# Exploring a nanobody interface with acyl carrier protein

The target is an acyl carrier protein from Alphaproteobacteria, a small protein of the kind that carries growing fatty acid chains.

Target sequence: MAIWDQLTAVLRTQFKDGALPVTVETTASDVPGWDSLAHIRFILAVEKGFGIKFRTAEISSFDNLGDLAAMIAQKLQ

Starting nanobody: QVQLQESGGGLVQAGGSLRLSCAASGGTFSTNRMGWFRQAPGKEREFVAASDFSLGITYYADSVRGRFTISRDNAKNTVYLEMNSLKPEDTAVYYCAAPDPHKFALKREESYAFWGQGTQVTVSS

Folding the sequences together gives this model.
């Protein structure tokens, strides 16, 4: 899935781990170094990478990478 | 306005199988994202399974993983929960639900705005 591949590439770049194992159920607590500042940087990188903007309520409306991929897919429509 | 109706519940012996159906109708509704929850007597309602069918993303509660399967028919108006290797602990009222279009956490009960009436599943030992 093209969204998934791009999303995981952004994640691995932001957390400086090219081999980070991830699934659709991966949460922030599964990723070393994902604190609140890193979260903001990651969201901004996702926005830039996909050419989209998240509303504040949307940022808190997902728990894992699968939910985020679905939200990205909706934004790109 | 979306309306959801579960069916297929009943009494089954431990080790048995049931398939629940969730018929969706009304409004500008899509079954692309749907969830199943259950509530046993005296317990909080808990997540069972959910899917974003358009992206092929599926989640299961740990207690049902490998035994339950969420699916959707070709006409996209009915979602199923196939339940195999049933245990007495699976006894509950099962609900299908559809999320608010702007909420994406499919494992959170709070993401779901539309709920069916529920169907009783009873698993005897």
């Amino acid at each position: 899935m093209a969204i998934w591949d791009q999303l995981t590439a952004v994640l691995r770049t932001q957390f400086k781990d090219g081999a980070l194992p991830v699934t659709v159920e991966t949460t922030a607590s599964d990723v070393p170094g994902w604190d609140s500042l890193a979260h903001i940087r990651f969201i901004l990188a996702v926005e830039k990478g996909f050419g989209i903007k998240f509303r504040t309520a949307e940022i808190s409306s997902f728990d894992n990478l699968g939910d985020l991929a679905a939200m990205i897919a909706q934004k790109l429509q | 306005q979306v309306q959801l109706q579960e069916s297929g519940g009943g009494l089954v012996q431990a080790g048995g199988s049931l398939r629940l159906s969730c018929a969706a109708s009304g409004g500008t509704f899509s079954t692309n994202r749907m969830g199943w929850f259950r509530q046993a007597p005296g317990k909080e309602r808990e997540f069972v399974a959910a899917s974003d069918f358009s992206l092929g993303i599926t989640y299961y509660a740990d207690s049902v993983r490998g035994r339950f399967t969420i699916s959707r028919d070709n006409a996209k108006n009915t979602v199923y929960l196939e339940m195999n290797s049933l245990k007495p602990e699976d006894t509950a009222v099962y609900y299908c639900a559809a999320p608010d279009p702007h909420k994406f956490a499919l494992k959170r009960e709070e993401s779901y705005a539309f709920w069916g009436q529920g169907t009783q599943v009873t698993v005897s030992s």

The site combines target helix residues, including Gly66, Asp67, Ala70 and Met71, with loops bearing Val24, Glu25 and Ser61 to Asn64. The nanobody approaches mainly through its CDR2 and CDR3 loops.

All structures and binding outcomes here are computed predictions, not measurements. Numbering is sequential along each chain, without an antibody scheme. Substituted residues are always the nanobody's, and the residues they touch are the target's. Each mutant is compared with the current lead, initially the starting design.

## 1. Positions 57 and 104

Proline replaces Ile57, which rests on Val24 and Gly66 from CDR2. Tyrosine replaces CDR3's Phe104, which lies against Ala70, Met71 and Gln74 and hydrogen-bonds to Ser61, backbone to backbone. The modelled interface deteriorates sharply. Pro57 loses Val24, while Tyr104 keeps its packing but loses the bond; either loss could matter.

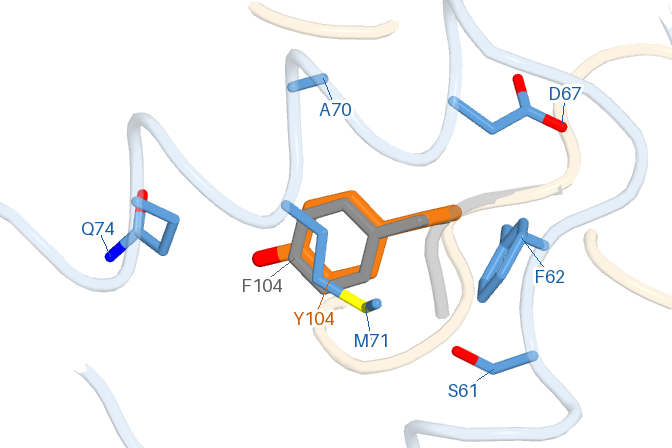
Tyrosine in place of Phe104 near target Ala70, Met71 and Gln74, with the old side chain gray, the new orange and the target blue. In every panel, a dashed line is a polar contact in that particular model; the discussion ignores those that don't recur across predictions.

## 2. Positions 104, 106 and 108

This CDR3 mutant has methionine in place of Phe104, tyrosine in place of Leu106, which grazes Asp67, and lysine in place of Arg108, which salt-bridges Asp63 and bonds to Ser60's backbone. Predicted binding is greatly reduced, and no reliable pose emerges. Lysine keeps the charge but may not reproduce arginine's forked hydrogen bonding.

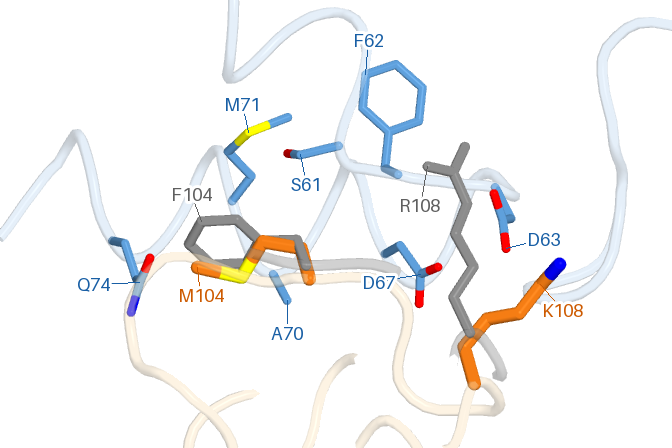
Methionine at 104 and lysine at 108, with target Ser61, Asp63 and Met71.

## 3. Positions 55 and 104

Valine replaces CDR2's Leu55, which touches Met1, Ala70 and Ala73, and leucine replaces Phe104 on the helix. The modelled interface deteriorates badly. Val55 keeps only Ala70 and Leu104 only Met71, suggesting that these smaller hydrophobic groups cover too little surface.

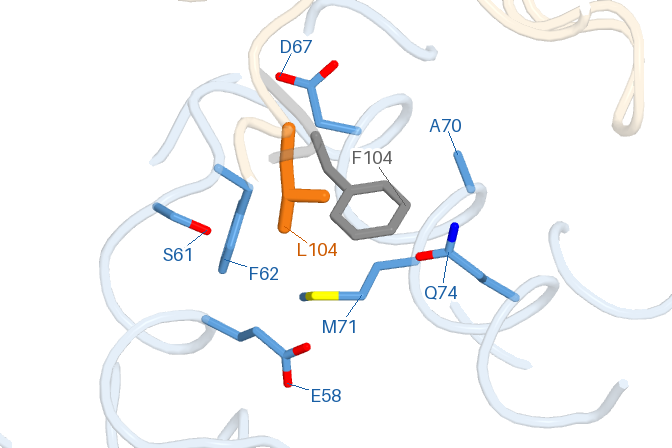
Leucine in place of Phe104, with target Ala70, Met71 and Gln74.

## 4. Positions 52 and 105

Leucine replaces Asp52, at the edge of Ala70, and tyrosine replaces Ala105, which sits against Phe62 and bonds to Ser61's backbone. Predicted binding falls steeply, with no dependable pose. A large ring may not fit where alanine's methyl group sits.

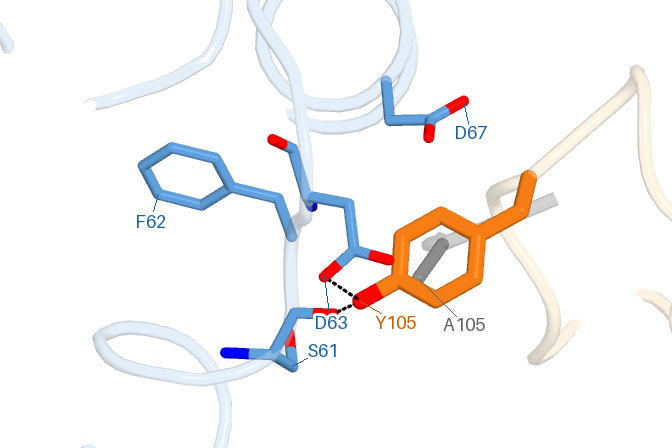
Tyrosine in place of Ala105, with target Ser61, Phe62 and Asp63.

## 5. Positions 57, 59 and 105

Phenylalanine replaces Ile57, glycine replaces Ala105, and arginine replaces CDR2's Tyr59, which covers Val24, Glu25 and Asn64 and hydrogen-bonds to Asn64 and Asp67. Predicted binding is much reduced. Phe57 adds Trp4 and Ala69, and Arg59 salt-bridges Asp67, but Arg59 misses Val24 and Gly105 leaves Phe62. Lost packing and a looser CDR3 may outweigh the gains.

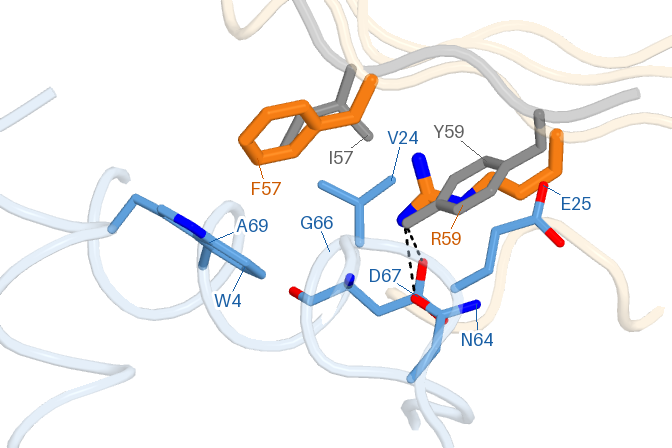
Arginine at 59 and phenylalanine at 57, with target Trp4, Val24, Asp67 and Ala69.

## 6. Positions 57 and 108

Lysine takes the place of Ile57 beside Val24, and asparagine that of Arg108 beside Asp63. The modelled interface deteriorates severely, leaving the pose uncertain. Adding charge at a nonpolar patch and removing it opposite an acid are both plausible causes.

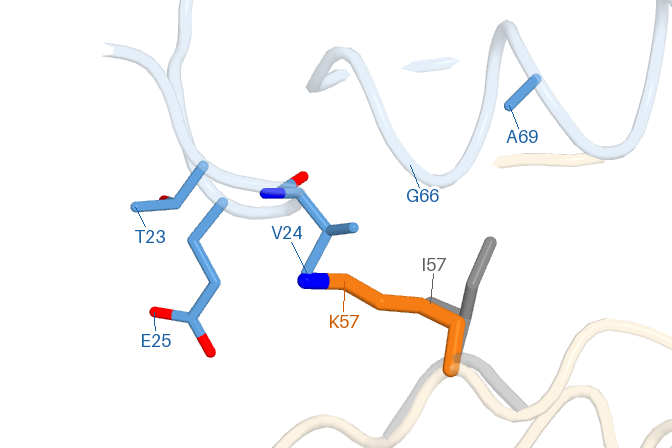
Lysine in place of Ile57, overlaid on the earlier pose near target Val24 and Gly66.

## 7. Positions 59, 102 and 105

Tryptophan replaces Tyr59 over Asn64, tyrosine replaces Ala105 against Phe62, and glutamate replaces His102, which hydrogen-bonds to Arg55. Predicted binding drops heavily, and no convincing pose is found. Glutamate could in principle pair with Arg55, but the larger rings may crowd the interface.

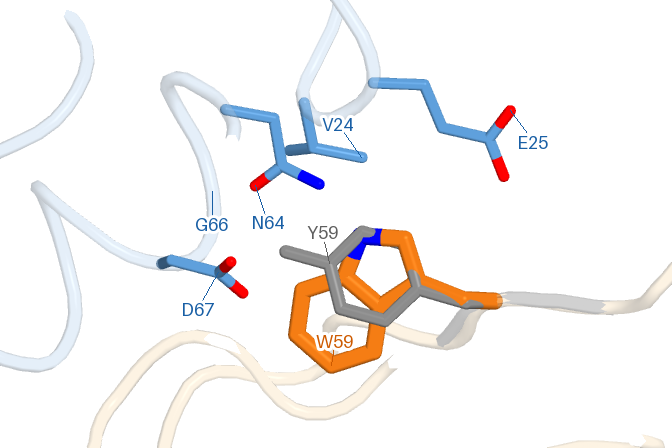
Tryptophan in place of Tyr59, overlaid on the earlier pose near target Val24, Asn64 and Asp67.

## 8. Positions 52 and 104

Here asparagine replaces the peripheral Asp52, and isoleucine replaces Phe104 on the helix. Predicted binding is reduced. Asn52 still only brushes Ala70. Ile104 adds packing on Ser61, Phe62 and Asp67 but loses Gln74 and the backbone bond, so a branched chain may be an imperfect substitute for a flat ring.

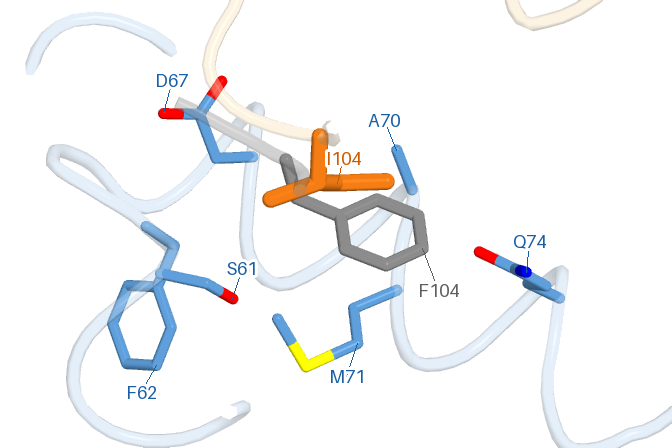
Isoleucine in place of Phe104, with target Phe62, Asp67 and Met71.

## 9. Positions 55 and 105

Aspartate replaces Leu55 against Ala70, and serine replaces Ala105 against Phe62. The modelled interface deteriorates greatly, without a trustworthy pose. Both substitutions put polar groups at nonpolar contacts, where shedding water is probably costly.

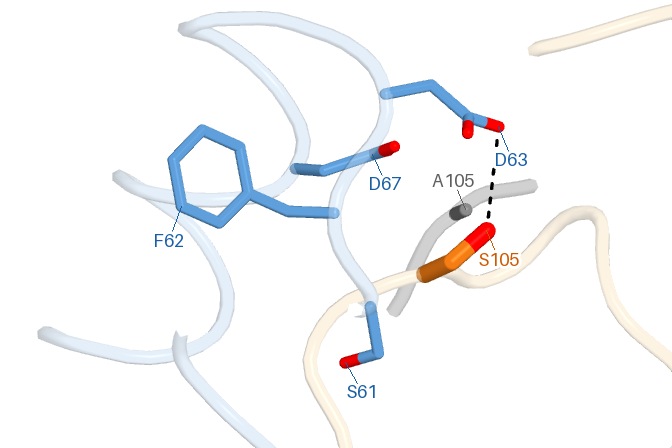
Serine in place of Ala105, with target Ser61, Phe62 and Asp63.

## 10. Positions 31, 57 and 109

Phenylalanine replaces Ile57 over Val24 and Gly66. Isoleucine replaces Thr31 in CDR1 and proline replaces Glu109 in CDR3, neither position having a lasting contact. The modelled interface improves, and this mutant becomes the current lead.

Phe57 extends to Ala69, plausibly because Gly66, lacking a side chain, leaves room for a ring. Nanobody Tyr59 gives up hydrogen bonds but settles onto Gly66, and the backbone of framework Tyr60 bonds to Glu25. Ile31 and Pro109 still make no steady contact but could act indirectly. Mutant 5 also had Phe57, so the ring alone guarantees nothing.

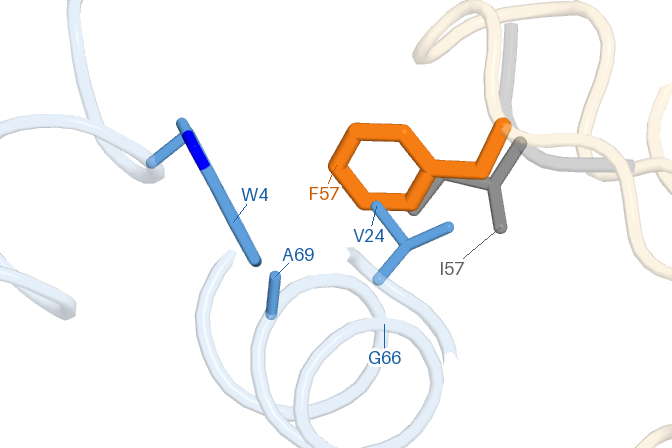
Phenylalanine in place of Ile57, with target Val24, Gly66 and Ala69.

## 11. Positions 58 and 106

Histidine replaces Thr58, which skims Val24 and Glu25, and methionine replaces Leu106 near Asp67. Predicted binding is improved, and both substitutions join the current lead. His58 remains marginal, but Met106's backbone bonds to Asp67 and nanobody Lys107 now packs against Glu25. Since these gains do not involve the new side chains directly, CDR3 may have reseated slightly.

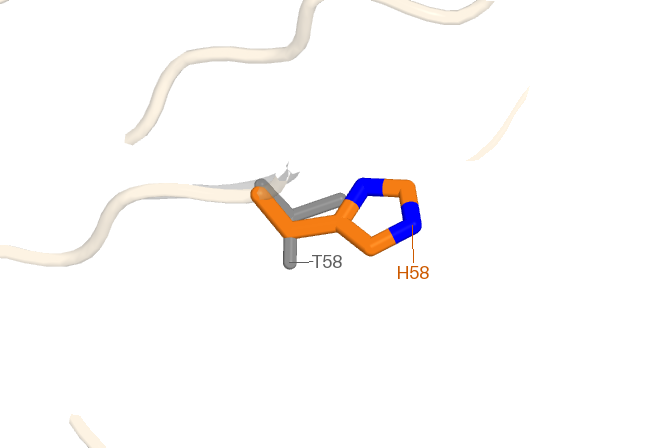
Histidine in place of Thr58, with no target residue close enough to draw.

## 12. Positions 58 and 105

Threonine returns in place of the marginal His58, and glycine replaces Ala105, which now only brushes Ser61, Phe62, Asp63 and Asp67. Predicted binding is strongly reduced. Gly105 drifts from Ser61 and Phe62, but such faint changes explain little; added loop flexibility is one possibility.

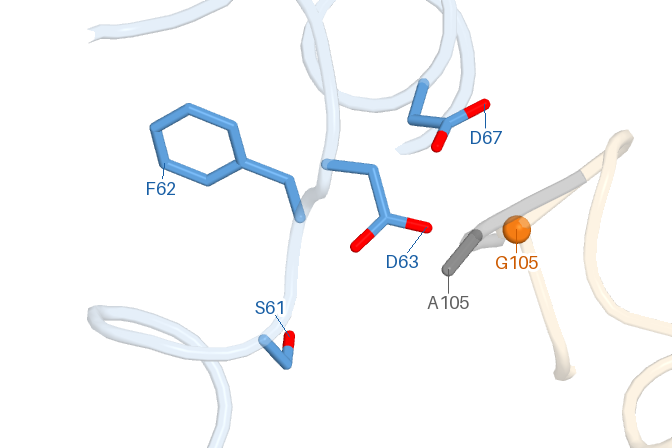
Glycine in place of Ala105, with target Ser61, Phe62 and Asp63.

## 13. Positions 105 and 106

Asparagine replaces the lightly touching Ala105, and lysine replaces Met106, whose backbone bonds to Asp67. The modelled interface deteriorates markedly. Asn105 bonds to Ser61 and Asp63, and Lys106 bonds to Asn64 and salt-bridges Asp67. However, nanobody Phe57 loses Gly66 and Ala69, suggesting that the new polar contacts come at the expense of CDR2 packing.

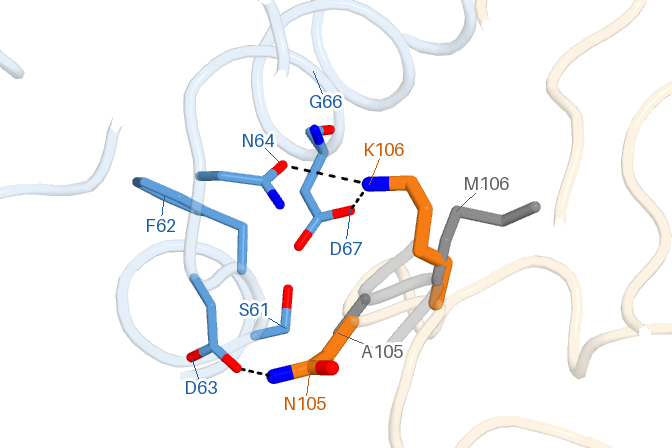
Asparagine at 105 and lysine at 106, with target Asp63, Asn64 and Asp67.

## 14. Positions 57 and 107

Isoleucine returns in place of Phe57, which spans Val24, Gly66 and Ala69, and asparagine replaces Lys107, which salt-bridges Glu25. Predicted binding falls a long way. Ile57 misses Ala69, Asn107 leaves Glu25, and the backbone bonds from nanobody Tyr60 and Met106 disappear. Lost ring coverage and lost charge may both contribute.

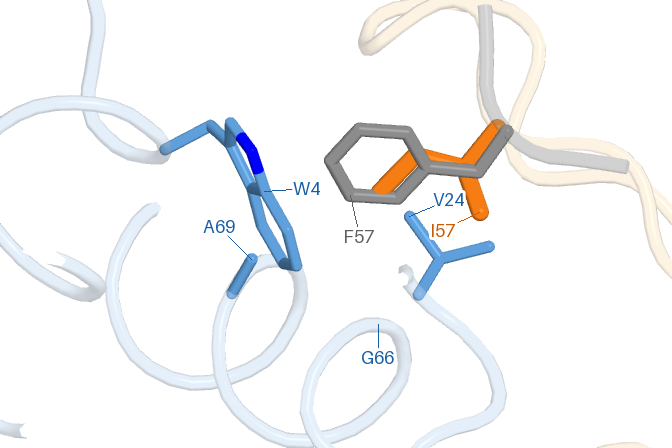
Isoleucine in place of Phe57, with target Val24, Gly66 and Ala69.

## 15. Positions 59, 104 and 108

Arginine replaces Tyr59 over Val24, tyrosine replaces Phe104 on the helix, and serine replaces Arg108, the partner of Asp63. The modelled interface deteriorates substantially. Arg59 salt-bridges Asp67 and Tyr104 bonds to Gln74 and Ser61, but Ser108 hardly reaches Asp63, and framework Arg65 loses its salt bridge to Glu25. The new bonds apparently cannot repay those losses.

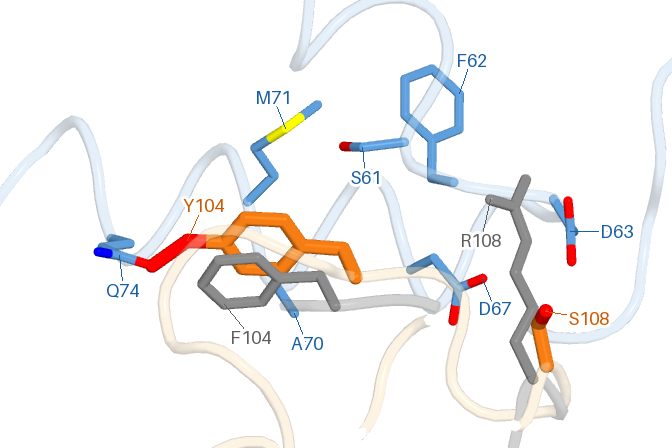
Tyrosine at 104 and serine at 108, with target Asp63, Met71 and Gln74.

## 16. Positions 57 and 105

Leucine replaces both Phe57, over Gly66 and Ala69, and Ala105, near Phe62. Predicted binding is greatly reduced, and the pose is unresolved. Leucine may cover too little at 57, take too much room at 105, or both.

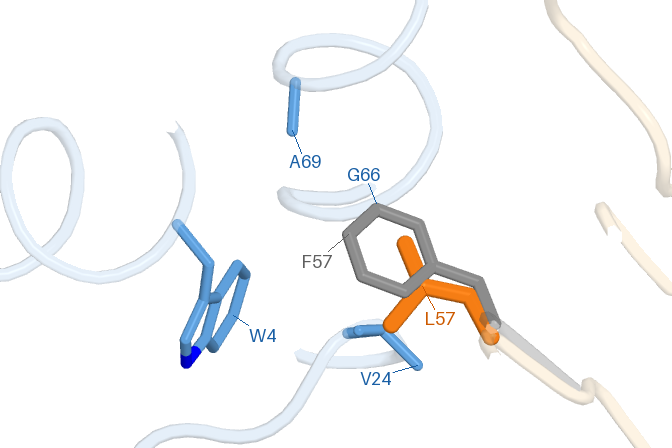
Leucine in place of Phe57, overlaid on the earlier pose near target Val24, Gly66 and Ala69.

## What this target wants

Mutant 11 is the best design, carrying Ile31, Phe57, His58, Met106 and Pro109. Its modelled interface is confident and far better than the starting one.

Final nanobody: QVQLQESGGGLVQAGGSLRLSCAASGGTFSINRMGWFRQAPGKEREFVAASDFSLGFHYYADSVRGRFTISRDNAKNTVYLEMNSLKPEDTAVYYCAAPDPHKFAMKRPESYAFWGQGTQVTVSS

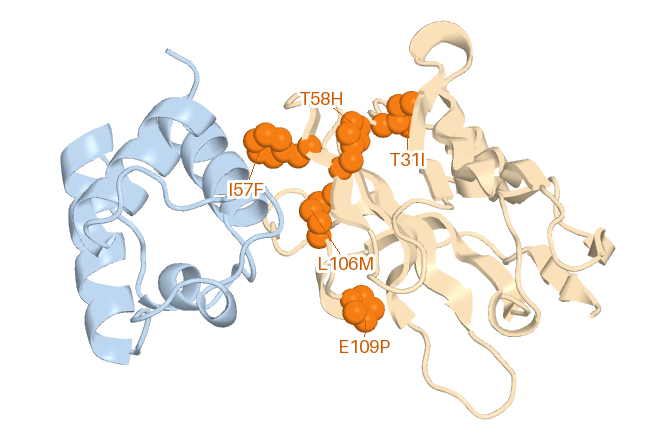
The final complex, with the target pale blue, the nanobody pale orange and the substituted side chains as orange spheres.

Substitutions always came in groups, so individual preferences are inferences. The predictions favor aromatic rings on the target's shallow nonpolar surfaces: Phe57 over Val24, Gly66 and Ala69, Tyr59 across Val24, Glu25, Asn64 and Gly66, and Phe104 on Ala70, Met71 and Gln74. Leu55 adds hydrophobic contact with Ala70.

They also favor long, positive side chains facing the acidic loops, with nanobody Arg65 and Lys107 at Glu25 and Arg108 at Asp63. The backbones of nanobody Tyr60 and Met106 supply hydrogen bonds to Glu25 and Asp67.

Alanine is the safest choice at nanobody position 105, since every mutant altering it fares much worse in the models. The predictions also argue against charge at 55 or 57, replacing Phe104, shortening 107 or 108, and trading established packing for a salt bridge to target Asp67.